# Substitutions in a minibinder for amidophosphoribosyltransferase

The target is amidophosphoribosyltransferase from Ktedonobacterales: MLCDTCLLAIPWLQPPLCRLCGLPQLAGQACRRCLYHPLQLSGLRAISSYQEPLRSSIHALKYNGNTRLADPLGVLQAQAYQRHHLDADLIIPVPLHQERLRQRGYNQAALLAQSCAATLQIPLETTLLYRGKTTSTQVALTALERRENLRGAFYCAPDSTTKTVFKRKILIIDDVSTTGATLEACAAPLFAAGAQAVWGLVLARPIVTKATGPA

The starting binder has 64 residues: DFKKRKEEILKAIEEWAKEFPEVGLVKEIFNYVKSIDVKGPEELSDVEIYGQYAYDLVIEYLEQ

Backbone model:
Amino acid sequence: MLCDTCLLAIPWLQPPLCRLCGLPQLAGQACRRCLYHPLQLSGLRAISSYQEPLRSSIHALKYNGNTRLADPLGVLQAQAYQRHHLDADLIIPVPLHQERLRQRGYNQAALLAQSCAATLQIPLETTLLYRGKTTSTQVALTALERRENLRGAFYCAPDSTTKTVFKRKILIIDDVSTTGATLEACAAPLFAAGAQAVWGLVLARPIVTKATGPA
Amino acid sequence: DFKKRKEEILKAIEEWAKEFPEVGLVKEIFNYVKSIDVKGPEELSDVEIYGQYAYDLVIEYLEQ
């Protein structure tokens, strides 16, 4: 469980942040990544870099079956929503492929989204978005498989999706995002169904600097 | 075994760093992952997250 001292110790990403990807940047400087490769999202925000105390909490939630952590972590995401003045009328978790769901027993993104949505009193939708391909270990894939796995990994449910998604401001919830690629892949079918905006909100993002070793 | 899995991920990142030197952050991720002493599942989880980061950077580059 996250204690009050741990909550106060969270190293929230501090402004200035890139307007699009939410990573720290120096004031007056363009986000280099987004200048050349703008995210196909309305925006992405994280609570902190991938470091303590969130690192251990994410691991416990994701791999040690400590699903009780989803409640306070989802409340933290609701606080991030408010801190960044996000504006959503529908919350959707990143779906987990059924093979991984069977192995893990739960979708951690769905548990986080459930807590966040309840705190914000925003509708939660868990049946619209599907993960169509197995992406169990992208790190071990060949170059050809790497290119193909990024594309078309997610689909919307037919018919009901248009009425639920059209003109909606959607917030996608996950635990960790690296470049935002998974969130972009989730957003694509939502935009195709007529979503007005699609934001991502995660607990943490890994950051590597050229000058230093591990934090 | 955790160390075997780290070695697999590290080898993949190394190959990507050599194949795509234009994506300079991948080499830095390799150096960081190499430094992780994997004693159990928490450290392996760190390795996997950074391996995914390197993979995502490479895919982004290839889709240009």

The binder has three helices, and helix 3 supplies most of the interface. Its beginning lies against target R55, H59 and Y63, its middle against target Y50, T178, T179, P206 and V208, and its end near target R33, H37 and R146. Helix 1 touches target V139, and helix 2 meets the target's C-terminal stretch.

None of these binders has been made or assayed; all structures and binding effects are computed. Each mutant is built on the best design so far, called the reference, and compared with it. Substitutions always refer to the binder.

## Helix 2 and the ends of helix 3

The first mutant, S35N, replaces a helix 2 serine that has no persistent contact with the target. In simulations of the complex, it is predicted to bind more favorably than the starting design. The asparagine makes no lasting contact either, and binder Y32 leaves target P214, so the contacts do not explain the gain. S35N enters the reference.

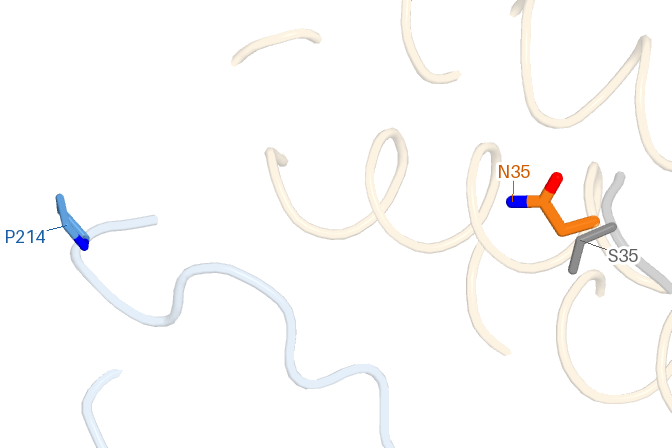
S35N near target P214, with the old side chain in gray, the new one in orange and target residues in blue. Each close-up shows one of several predicted models, with close polar atoms joined by dashes; the text follows the consensus of the predictions, so the two can differ.

E43D shortens an acidic side chain that only grazes target R55 from early in helix 3. The substitution is expected to impair binding and is dropped. This happens although the aspartate forms a salt bridge with target R55 and binder Q52 gains contact with target T178. An added ion pair need not improve an interface.

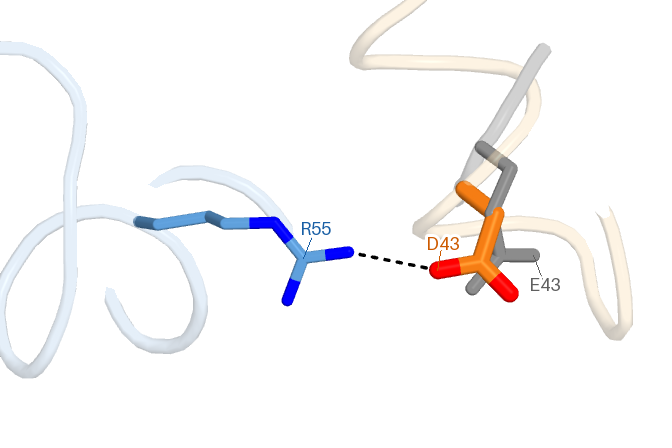
E43D beside target R55.

I59E puts a charge late in helix 3, where the isoleucine has no steady partner in the current reference. Predicted affinity is essentially unchanged, and the isoleucine stays. The glutamate rests against target R146 and L150, apparently with little net benefit.

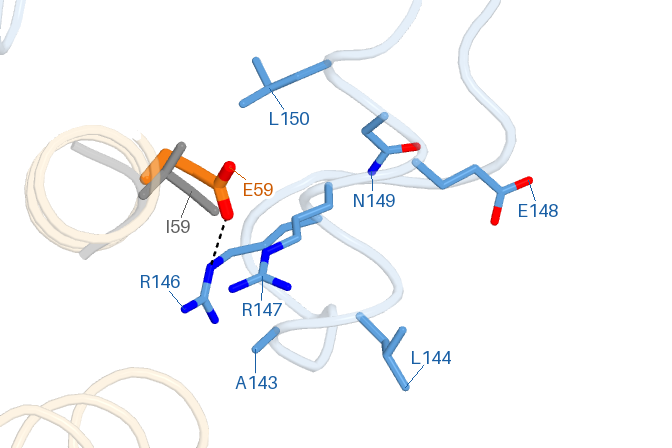
I59E beside the target segment that includes R146, R147 and L150.

E42L removes a glutamate near the start of helix 3 that pairs with target R55 and lies against target H59. Compared with the reference, the mutant is predicted to have higher affinity. The leucine finds no stable partner, but binder E43 now touches target H59, binder L44 meets target Y63, and binder Y32 reaches target V208. The gain may come from this resettling of other side chains. E42L joins S35N in the reference.

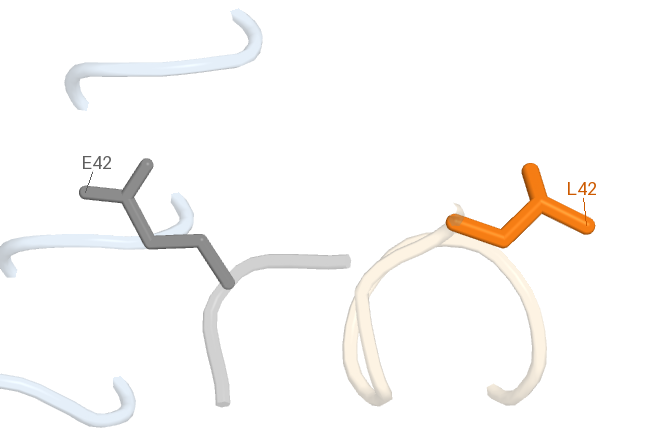
E42L, with the old binder superimposed on the new pose.

## The middle of helix 3 and its flanks

Y50V and L57I are made together. Binder Y50 lies against target Y50, P206 and V208, while binder L57 contacts target T179. With both substitutions in place, the binder is predicted to fall far short of the reference, and the pair is discarded. No reliable bound pose emerges. Valine cannot cover the area of an aromatic ring, and both new residues are β-branched, which suits a helix less well. Either or both could be responsible.

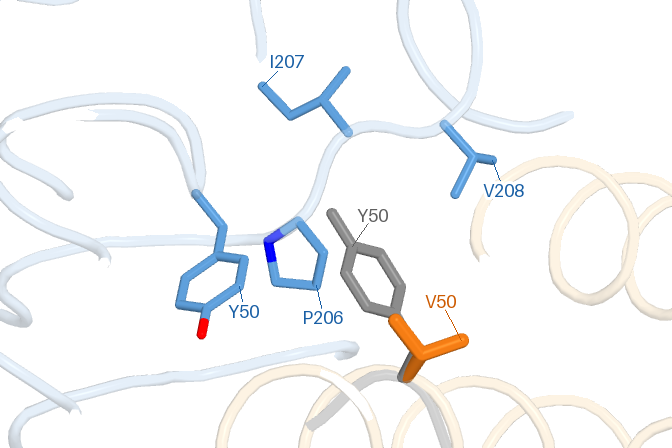
Y50V beside target Y50, P206, I207 and V208.

P41S replaces a proline at the start of helix 3 that only brushes target R55. The substitution is predicted to be about neutral for binding and is not retained. Residue 41 gains a backbone hydrogen bond with target R55, which seems to add little.

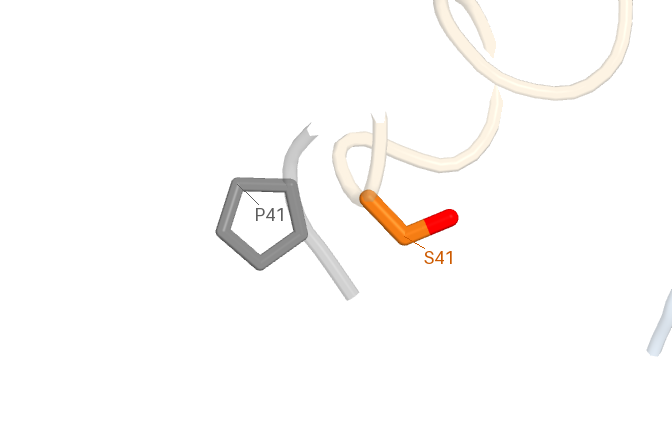
P41S in close-up.

I59E is now tried on the reference containing L42, where the isoleucine makes glancing contact with target R151. In simulations, this mutant is predicted to bind less favorably, so the isoleucine again stays. The glutamate lies against target R147 and forms a salt bridge with target R151. Those contacts do not account for the loss, and the two I59E results suggest that a substitution's effect can depend on its background.

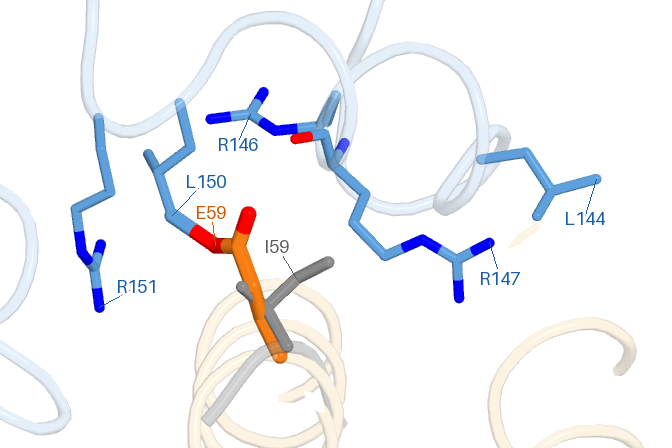
I59E among target L144, R146, R147, L150 and R151.

D56E lengthens a helix 3 aspartate that hydrogen-bonds to target T178 and touches target T179. It is expected to impair binding severely and is rejected. The binder adopts a different pose, with the glutamate pairing with target R33 and R205 and lying against target T178, T179 and P206. The hydrogen bond is gone, suggesting that the original arrangement needs the shorter reach of aspartate.

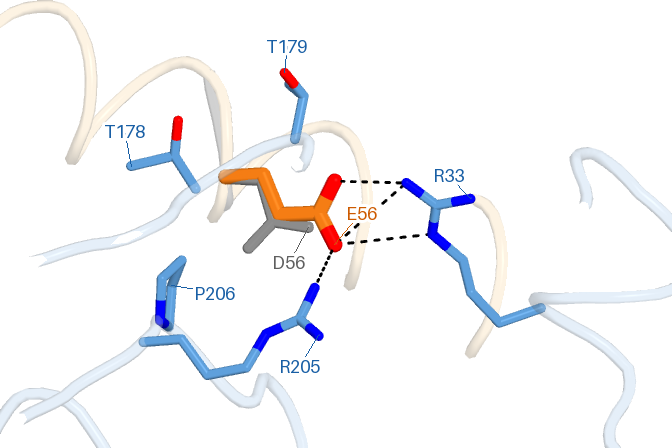
D56E with target R33, T178, T179, R205 and P206, the old binder superimposed on the new pose.

P41V and L62M alter opposite ends of helix 3, where the proline grazes target R55 and the leucine contacts target L144. Predicted affinity stays about the same, and neither is kept. Residue 41 again makes a backbone hydrogen bond with target R55, the methionine has no lasting contact, and binder K39 reaches target P214. Both positions may be tolerant, although opposing effects could cancel.

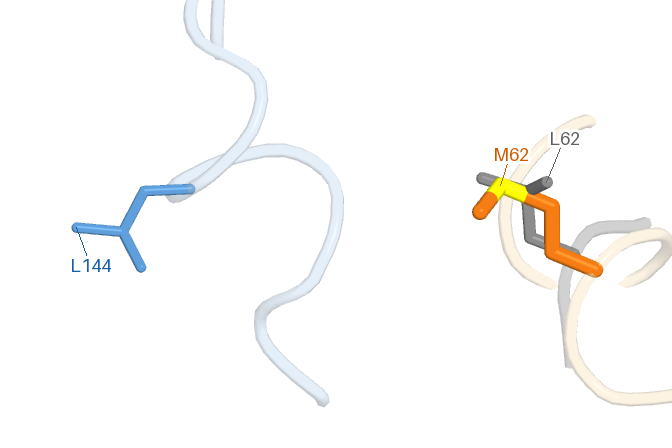
L62M beside target L144.

D46P replaces a helix 3 aspartate that hydrogen-bonds to target Y50 and forms a salt bridge with target R55. The substitution is predicted to reduce affinity and is set aside. Proline still touches both residues but makes neither polar interaction. The pose shifts: binder Y50 gains a hydrogen bond to the backbone of target I207, while binder E43, L44 and S45 lose packing against target H59 or Y63. The missing carboxylate and proline's tendency to distort helices are both plausible causes.

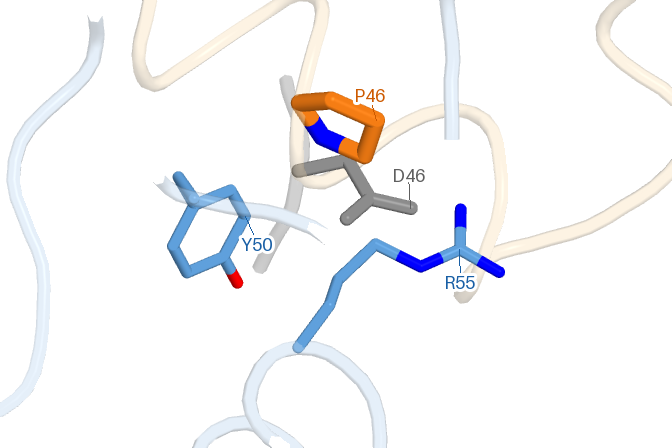
D46P beside target Y50 and R55.

## Helices 1 and 2 and the face of helix 3

R5N removes a positive charge in helix 1 that sits close to another, target R100. With R5N in place, the binder is expected to roughly match the reference, which stays as it is. The asparagine has no steady contact, and several contacts rearrange elsewhere. Any repulsion between the arginines is probably minor.

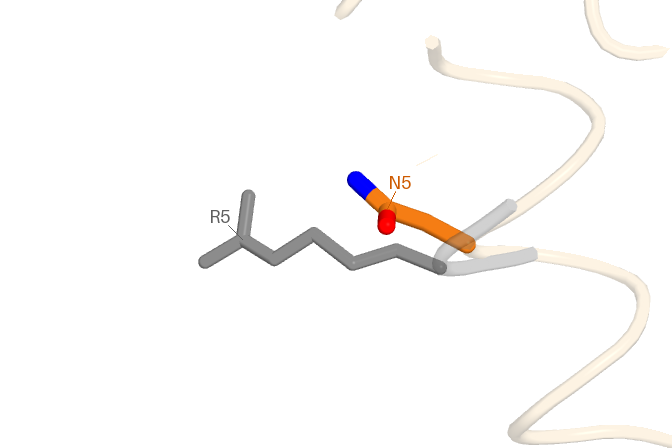
R5N, with the old binder superimposed on the new pose.

S45R enlarges a helix 3 serine that hydrogen-bonds to target H59 and lies against target H59 and Y63. It is predicted to be unfavorable for binding and is dropped. The arginine touches both rings and hydrogen-bonds to target Y63, but brings its charge close to target K62. The pose shifts, and binder D46 loses its hydrogen bond to target Y50. Charge repulsion may drive this disturbance.

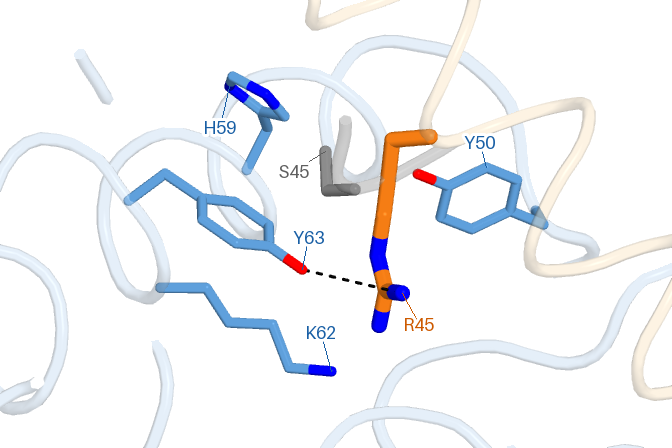
S45R among target Y50, H59, K62 and Y63.

L57D puts an acid in place of the helix 3 leucine that contacts target T179. In simulations, the mutant is predicted to bind far less favorably, and it is discarded. It cannot be placed on the target with any confidence. A short, charged side chain probably loses the leucine's nonpolar packing and is costly to shield from water.

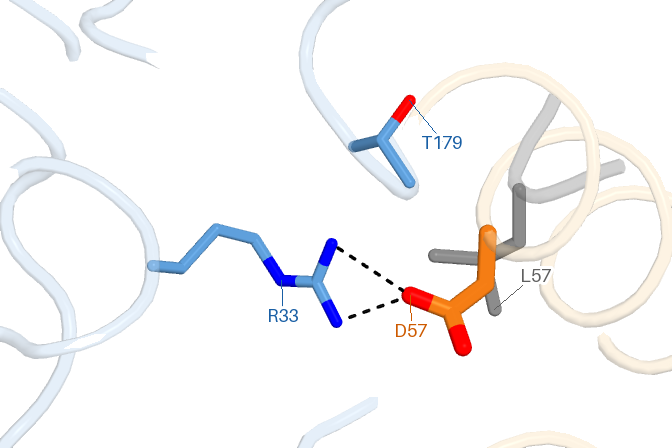
L57D near target R33 and T179.

Y32K replaces a helix 2 tyrosine that rests on target V208. It is expected to make little difference to binding, and the tyrosine stays. The lysine has no persistent partner, while binder E28 gains contact with target K210 and contacts around target H59 rearrange. The ring at position 32 appears dispensable.

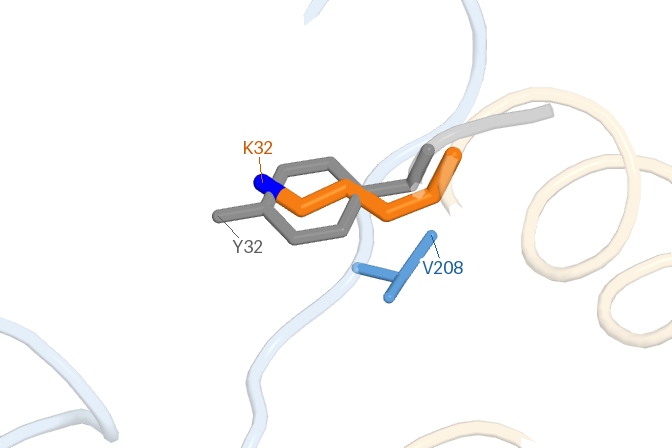
Y32K beside target V208.

P41S and S45L are made together early in helix 3, where the proline grazes target R55 and the serine touches target H59 and Y63, hydrogen-bonding to the former. Predicted affinity improves, and both enter the reference. Binder S41 now hydrogen-bonds to target H59, and binder L45 packs against target H59, K62 and Y63. Binder L42 also settles against target R55 and H59. Leucine plausibly covers this patch without the repulsion that arginine brings. Since P41S alone is predicted to be about neutral, the gain probably involves L45, but S45L was not tried alone and the two may cooperate.

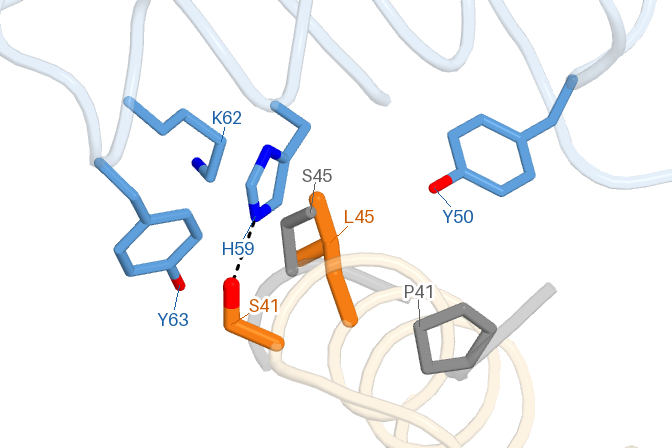
S45L and P41S with target Y50, H59, K62 and Y63.

## The assembled interface

The best design carries S35N, P41S, E42L and S45L: DFKKRKEEILKAIEEWAKEFPEVGLVKEIFNYVKNIDVKGSLELLDVEIYGQYAYDLVIEYLEQ

It is predicted to bind far better than the starting design, and its interface is modelled with confidence.

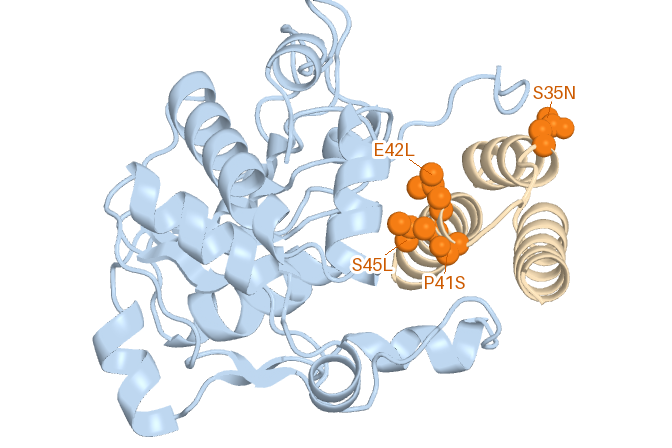
The final complex, with the target in pale blue, the binder in pale orange and the substituted side chains as orange spheres.

The predictions favor preserving the center of helix 3. Binder I49, Y50 and Y53 provide nonpolar and aromatic cover around target P206, although the two tyrosines and the isoleucine were never varied singly. Position 57 favors leucine over aspartate against target T179. Positions 46 and 56 favor aspartate, the first engaging target Y50 and R55 and the second hydrogen-bonding to target T178.

Around target H59, K62 and Y63, the models prefer uncharged side chains: leucine at binder position 42, and leucine at 45 together with serine at 41. Asparagine at 35 is favored for reasons the contacts leave open, while positions 5 and 32 tolerate the changes tried.

The predictions argue against arginine at 45, proline at 46, a longer acid at 56, an acid at 57, and the pairing of V50 with I57. They also discourage adding salt bridges for their own sake, since new ones at binder positions 43, 56 and 59 each accompany weaker predicted binding.